# Nanobody variants against a DUF4262 domain-containing protein

Target, a DUF4262 domain-containing protein from Gammaproteobacteria: MSDVMGKVEDDIKKHGWHVLSVFSKDAPSFSYSIGFTETLDHPEIIMSGLDTSLMHSLINDIGQLIRNGQRFTNNQLSEEVIKGYPVKFSKISELNKEEYLRAAVSIYSIEKFDALQCIWPDKEGKFQEESNTAQEVLS

Starting nanobody, numbered sequentially rather than by an antibody scheme: EVQLVESGGGLVQPGGSLTLSCAASGFTFSDYNMAWYRQAPGKKRELVAFIFNNGYILYMDSVKGRFTISRDNAKNSVYLQMNSLRAEDTAVYYCAASEYSSLDFSWGQGTLVTVSS

In silico complex, binder last:
Amino acid sequence: MSDVMGKVEDDIKKHGWHVLSVFSKDAPSFSYSIGFTETLDHPEIIMSGLDTSLMHSLINDIGQLIRNGQRFTNNQLSEEVIKGYPVKFSKISELNKEEYLRAAVSIYSIEKFDALQCIWPDKEGKFQEESNTAQEVLS
Amino acid sequence: EVQLVESGGGLVQPGGSLTLSCAASGFTFSDYNMAWYRQAPGKKRELVAFIFNNGYILYMDSVKGRFTISRDNAKNSVYLQMNSLRAEDTAVYYCAASEYSSLDFSWGQGTLVTVSS
Repeated sequence: MSDVMGKVEDDIKKHGWHVLSVFSKDAPSFSYSIGFTETLDHPEIIMSGLDTSLMHSLINDIGQLIRNGQRFTNNQLSEEVIKGYPVKFSKISELNKEEYLRAAVSIYSIEKFDALQCIWPDKEGKFQEESNTAQEVLS
Repeated sequence: EVQLVESGGGLVQPGGSLTLSCAASGFTFSDYNMAWYRQAPGKKRELVAFIFNNGYILYMDSVKGRFTISRDNAKNSVYLQMNSLRAEDTAVYYCAASEYSSLDFSWGQGTLVTVSS
């Protein structure tokens, strides 16, 4: 919708990025950044399977870490996003970029950005393709 | 059965302080993440502060430096100290609990905080 895209563009200008949340009855909700590519020269970040306000806060924290010099890459583990909880960053396929990061694809074109999913482990410490945390893994 | 009972809400002037409490029962408290959410009239319920079972804390940006979440595992309680209150903080505040790796939050009934002259 044009109001959503106007908000996205305004947030990128004002704050450096926007965080968009997508709700679904049939699948876990997800949230992703739009603007990390443009302002931070970094892949966009998507999260799935947590409360959207929580994911929004975490993606903003990731954005601040990147702005302060941190970079995240495919298969990287980090305890800096949630201290005491390792998270794993996993590259998003081109198919899943188009299916899930639709607003980013609309603004940047699919070939102009990469995306990483920030995945947190199940209670056994595993980062499975299907998560016990109800997150959808999008590799 | 998870039960969460909030208390401490009320009317306060701008710049004032309140402490919210949430007494929890029906689960192993130390295994759960705890949170405060709030809902203003006509708005979506939004995260205020989140404290993981290991003690790591997240705050929404607008409350950083003004609000402090804490938990006391011995008393099965979570607290929200709210300082420098503003009119925008007026909302029903909800205690929430989730087991690690779960989207399925349990919610309290809420306690109203009104910030007004």

Every structure and every effect on binding described here is computed, not measured.

## CDR3 and CDR2 at the target surface

The first variant puts glycine in place of Ser101 in the binder's CDR3. The serine hydrogen-bonds to the backbone of target Pro121 and rests against Thr133. Predicted affinity holds steady, and the starting design remains the best design so far. Gly101 only grazes the target loop from Trp120 to Lys123, while binder Leu103 gains contact with target Trp120. The serine's hydrogen bond appears dispensable.

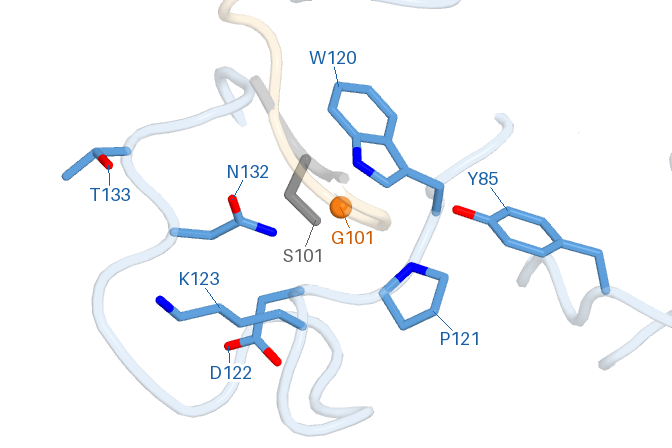
Glycine (orange) in place of binder Ser101 (gray), with target residues in blue, including Pro121 and Thr133. Throughout, dashed lines are the polar contacts of just the one model drawn; the text counts only contacts that most of the models share.

The next variant combines aspartate in place of Asn53, in CDR2, with isoleucine in place of Leu103. The asparagine hydrogen-bonds to target Tyr85, and the leucine lies against target Gly49, Leu50 and Ala134. The modelled interaction is about as strong as before, so neither replacement is kept. Asp53 has no lasting partner, while Ile103 reproduces the leucine's contacts, which suggests that the bond from position 53 contributes little.

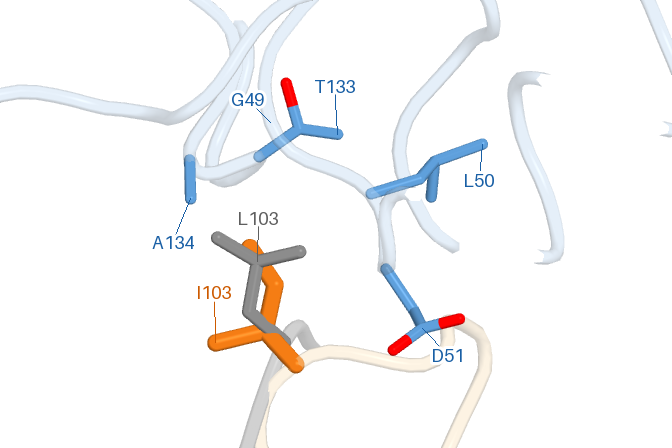
Isoleucine in place of binder Leu103, with target Gly49, Leu50 and Ala134.

Lysine in place of Leu58, in CDR2, comes together with glycine in place of Ser101. The binder's leucine touches the target's own Leu58, a helix residue, and the serine meets target Pro121 and Thr133. Predicted affinity rises sharply, and both replacements enter the best design so far.

Lys58 lies along target Leu54 and Leu58, hydrogen-bonds to Ser57 and forms a salt bridge with Asp61. Gly101 makes only glancing contact. Elsewhere, binder Tyr37 loses its packing against target Asp51, and binder Tyr56 its hydrogen bond to the backbone of target Val81. Since the glycine alone changes little, the lysine probably supplies the gain: its hydrocarbon stem still covers the leucines while its charged tip reaches their polar neighbours.

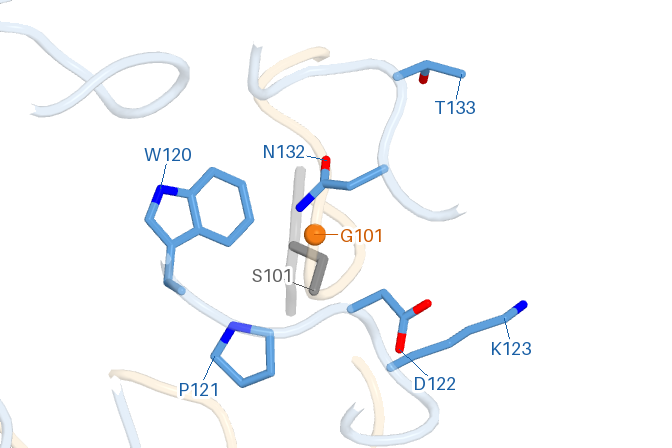
Glycine in place of binder Ser101, with target Trp120, Pro121, Asn132 and Thr133.

## Side chains around target Ile82, Tyr85 and Leu50

Isoleucine goes in place of Phe52, a CDR2 residue whose ring touches target Leu54 and Ile82. The modelled interaction gets weaker, and phenylalanine stays. Ile52 meets target Tyr85 instead, and nearby contacts shift, with binder Lys58 losing its contact with target Leu54. The shorter, branched side chain seems unable to bridge helix and loop as the ring does.

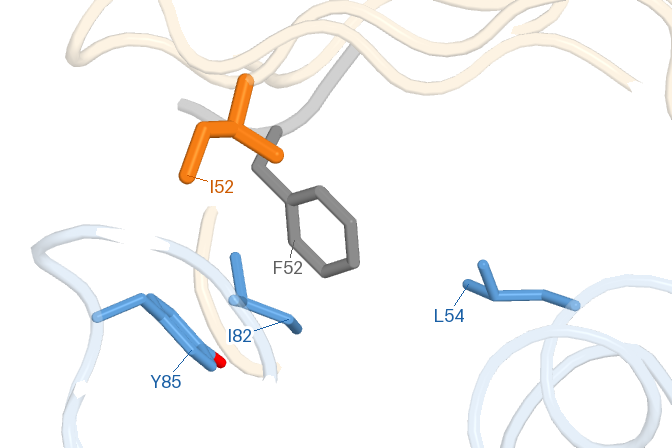
Isoleucine in place of binder Phe52, with target Leu54, Ile82 and Tyr85.

In CDR3, asparagine stands in place of Tyr100, which hydrogen-bonds to target Tyr85 and lies against that residue, Pro121, Asp122 and Lys123. There is no clear change in predicted affinity, and the tyrosine is retained. Asn100 covers less of the loop but keeps the hydrogen bond and still touches target Tyr85 and Lys123, which may be enough here.

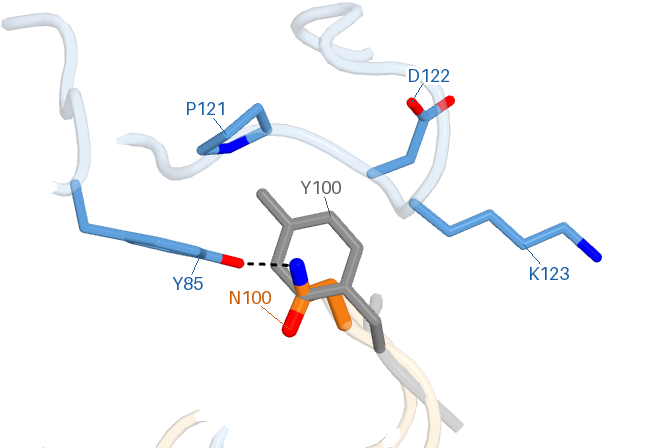
Asparagine in place of binder Tyr100, with target Tyr85, Pro121, Asp122 and Lys123.

Another variant has threonine in place of Leu103, the binder residue resting on target Gly49, Leu50 and Ala134. Predicted affinity stays level, and the replacement is not carried forward. Thr103 touches the same residues, so this patch apparently does not require a large hydrophobic partner.

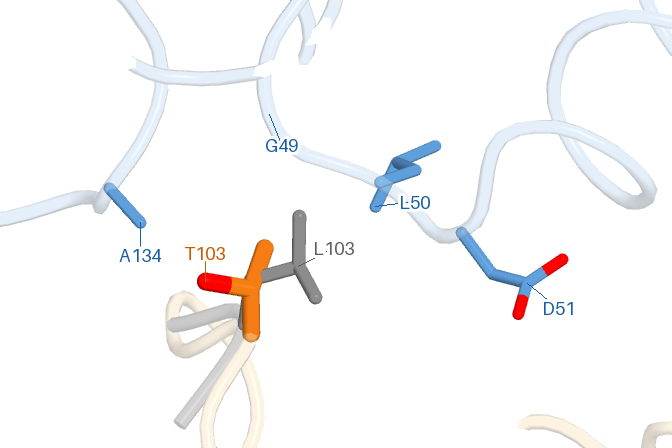
Threonine in place of binder Leu103, with target Gly49, Leu50, Asp51 and Ala134.

Arginine in place of Phe52 is now paired with asparagine in place of Tyr100. The phenylalanine spans target Leu54 and Ile82, while the tyrosine covers target Tyr85 and Pro121 to Lys123. Predicted affinity falls steeply, and the pair is dropped. The variant has no reliable modelled position on the target, so its contacts cannot be read. Because Asn100 alone is tolerated, arginine is the likely cause, plausibly by bringing a charge onto a hydrophobic surface.

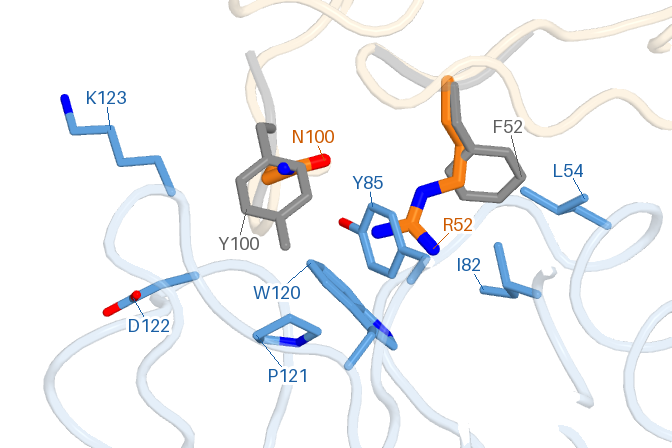
Arginine in place of binder Phe52 and asparagine in place of Tyr100, laid onto the earlier design's pose, with target Leu54, Ile82, Tyr85 and Trp120 to Lys123.

Valine in place of Leu103 shortens the binder side chain that meets target Gly49, Leu50 and Ala134. The modelled interaction is neither stronger nor weaker, and leucine remains. Val103 keeps target Gly49 and Ala134 but no longer reaches Leu50, another sign that bulk matters little at this position.

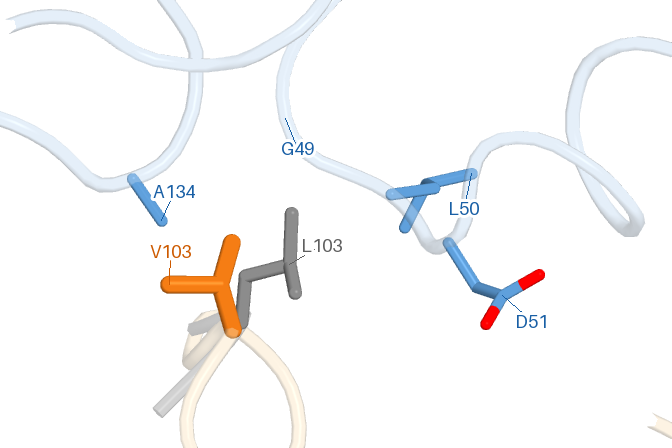
Valine in place of binder Leu103, with target Gly49, Leu50 and Ala134.

## CDR2 between target Lys83 and Asp61

Arginine goes in place of Tyr56, whose ring extends from CDR2 to target Ile82 and Lys83. The result is a large fall in predicted affinity, and the tyrosine stays. No dependable arrangement of the complex emerges, so any explanation is tentative. Losing the ring's fit on target Ile82 and adding a positive charge near Lys83 could both contribute.

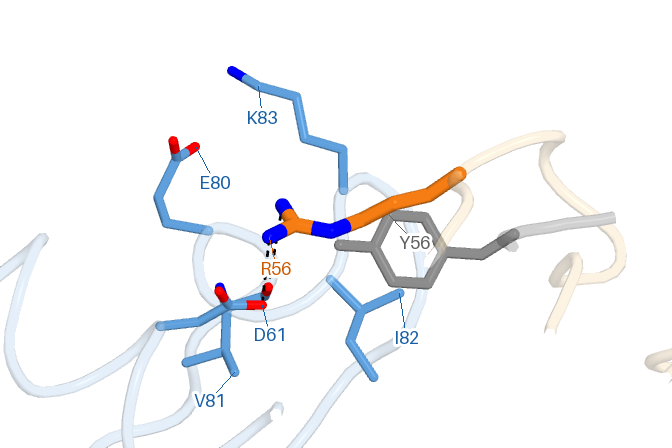
Arginine in place of binder Tyr56, with target Asp61, Val81, Ile82 and Lys83.

The next variant carries leucine in place of Asn53 and glutamate in place of Lys58. In the best design so far, the asparagine just brushes target Tyr85, while the lysine engages target Leu54, Ser57, Leu58 and Asp61. The modelled interaction gets much weaker, and both replacements are discarded.

Leu53 settles against target Tyr85, and binder Tyr56 gains a hydrogen bond to target Asp61. Glu58 still touches the helix leucines, but the salt bridge and the bond to target Ser57 are gone, and its negative charge sits near Asp61. Repulsion is a plausible reason, though this variant cannot separate the two replacements.

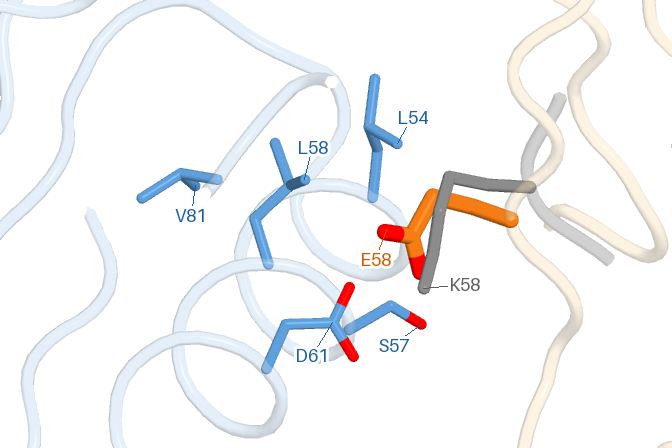
Glutamate in place of binder Lys58, with target Leu54, Ser57, Leu58 and Asp61.

## CDR3 beside target Ala134

Arginine is introduced in place of Ser102, a binder residue in only faint contact with target Ala134. Predicted affinity rises, making this the best design so far. Arg102 likewise only skims Ala134 in this model, so the contacts do not explain the gain.

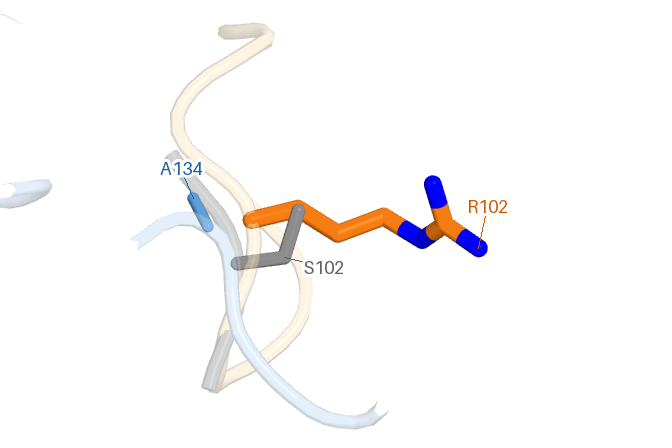
Arginine in place of binder Ser102, with target Ala134.

## CDR2 along the loop from target Ile82 to Tyr85

Proline in place of Asn53 accompanies phenylalanine in place of Asn54. Binder Asn53 now hydrogen-bonds to target Tyr85, while Asn54 leans on that ring and bonds to the backbone of target Lys83. Predicted affinity is essentially unchanged, and both asparagines stay.

Pro53 makes no consistent contact, and Phe54 lies on target Ile82 and Tyr85. Meanwhile binder Phe52 loses target Ile82, and binder Tyr100 no longer rests on target Tyr85. The new ring may roughly compensate for the lost hydrogen bonds and packing.

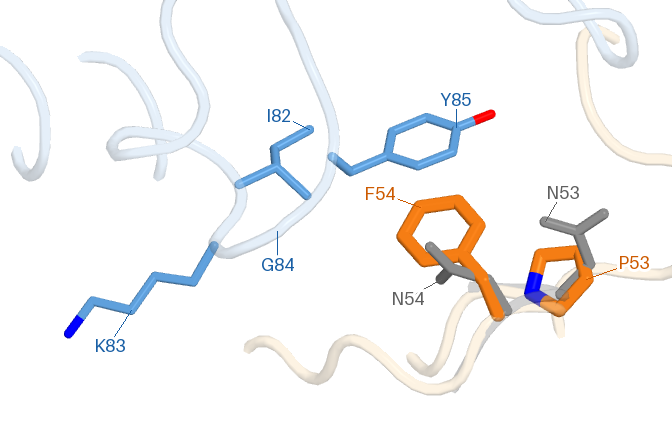
Proline in place of binder Asn53 and phenylalanine in place of Asn54, with target Ile82, Lys83, Gly84 and Tyr85.

Tryptophan in place of Tyr56 enlarges the binder ring that sits against target Ile82 and Lys83. The modelled interaction weakens greatly, so tyrosine is kept. Trp56 retains those partners and also reaches target Leu58, so the contacts offer no clear reason. Taken with the arginine variant, the result suggests a position particular about tyrosine's size, shape or hydroxyl.

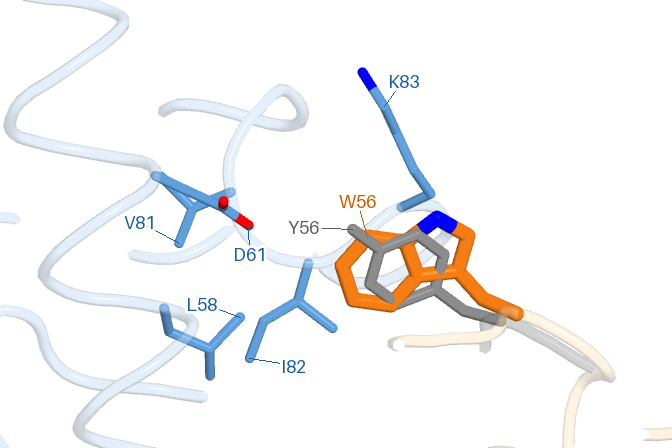
Tryptophan in place of binder Tyr56, with target Leu58, Asp61, Ile82 and Lys83.

## CDR3 between target Asp51 and Pro121

Asparagine goes in place of Leu103, which in the best design so far rests on target Leu50. The modelled interaction gets stronger, and the replacement is carried forward. Asn103 touches target Gly49 and Leu50 and hydrogen-bonds to the backbone of Asp51. That bond is the likely benefit, since isoleucine, valine and even polar threonine do not form it and leave predicted affinity level. Those variants lack Arg102, however, so the comparison is imperfect.

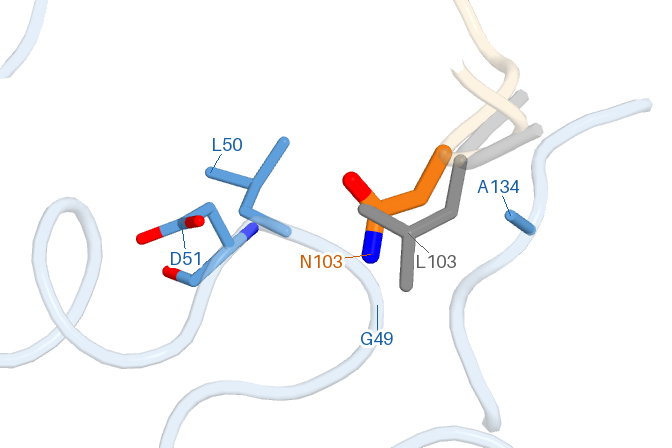
Asparagine in place of binder Leu103, with target Gly49, Leu50 and Asp51.

Tryptophan in place of Tyr100 is combined with isoleucine in place of Gly101. The tyrosine now lies against target Tyr85, Trp120, Asp122 and Lys123 and bonds to the backbone of Pro121. The glycine shares a backbone-to-backbone hydrogen bond with target Ala134. Predicted affinity falls a long way, and neither replacement is kept.

Trp100 preserves the tyrosine's contacts, while Ile101 meets target Leu50 and Trp120 but lacks the bond to Ala134. Other contacts rearrange, with binder Lys58 no longer lying against target Ser57 and Leu58. The added bulk may shift the nanobody on the target, but neither replacement can be singled out.

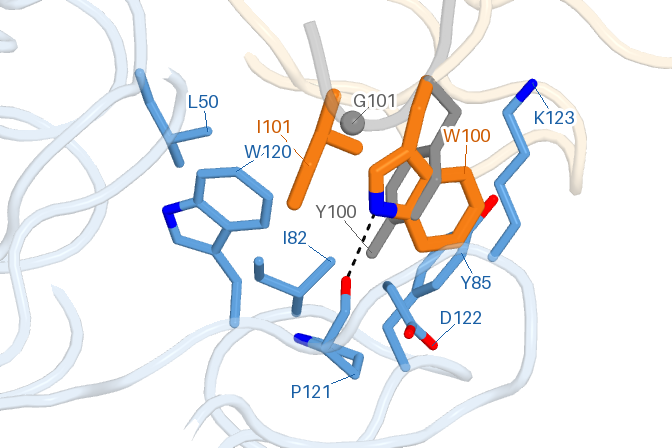
Tryptophan in place of binder Tyr100 and isoleucine in place of Gly101, with target Leu50, Tyr85 and Trp120 to Lys123.

Glycine goes in place of Tyr100, the binder residue spanning target Tyr85 and the loop from Trp120 to Lys123. The modelled interaction becomes far weaker, and the tyrosine remains. Gly100 hardly reaches target Asp122 and Lys123, and binder Asn53 loses its bond to target Tyr85. Since asparagine is tolerated in an earlier design, the need is probably for a side chain that can pack and hydrogen-bond, whether aromatic or not. Adjacent glycines may also loosen CDR3.

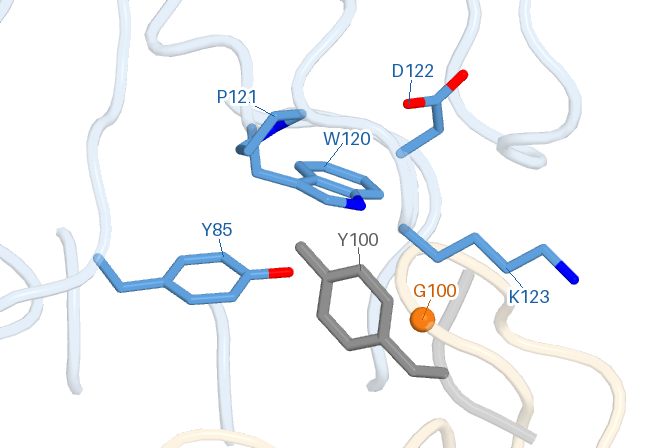
Glycine in place of binder Tyr100, with target Tyr85 and Trp120 to Lys123.

## The whole interface

The best design overall: EVQLVESGGGLVQPGGSLTLSCAASGFTFSDYNMAWYRQAPGKKRELVAFIFNNGYIKYMDSVKGRFTISRDNAKNSVYLQMNSLRAEDTAVYYCAASEYGRNDFSWGQGTLVTVSS

It carries lysine in place of Leu58, glycine in place of Ser101, arginine in place of Ser102 and asparagine in place of Leu103. Its predicted affinity is far above that of the start, and its interface is modelled with confidence. In this model, binder Arg102 hydrogen-bonds to the side chain and backbone of target Asn132, a possible reason for its benefit, and binder Glu99 forms a salt bridge with target Lys123.

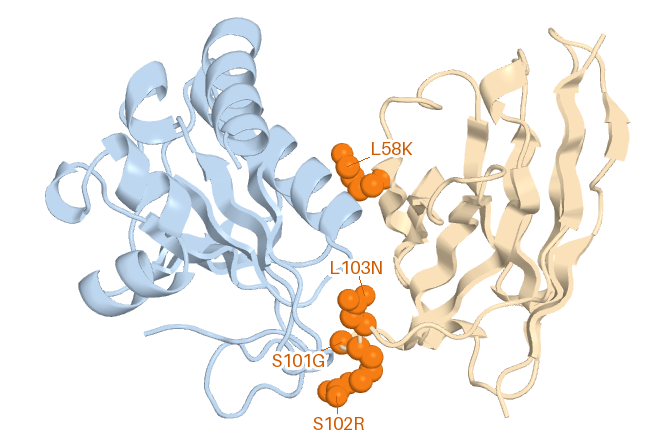
The whole final complex, with the target pale blue, the binder pale orange and the side chains that differ from the start as orange spheres.

In CDR2, the predictions favor lysine at binder position 58, where it can cover the target's helix leucines and reach Ser57 and Asp61. They favor phenylalanine at 52 across target Leu54 and Ile82, and tyrosine at 56 against target Ile82 and Lys83. Binder positions 53 and 54 appear more forgiving. Binder Tyr37, Leu47, Phe50 and Met60 also meet the target around Asp51, Ser53 and Leu54, but no variant tests them.

In CDR3, the predictions favor a side chain at 100 that both packs and hydrogen-bonds, a small residue at 101, arginine at 102, and asparagine at 103 to reach the target backbone. They argue against isoleucine or arginine at 52, arginine or tryptophan at 56, and glycine at 100. Less certainly, because the evidence comes from paired replacements, they also disfavor a negative charge at 58 and added bulk across 100 and 101.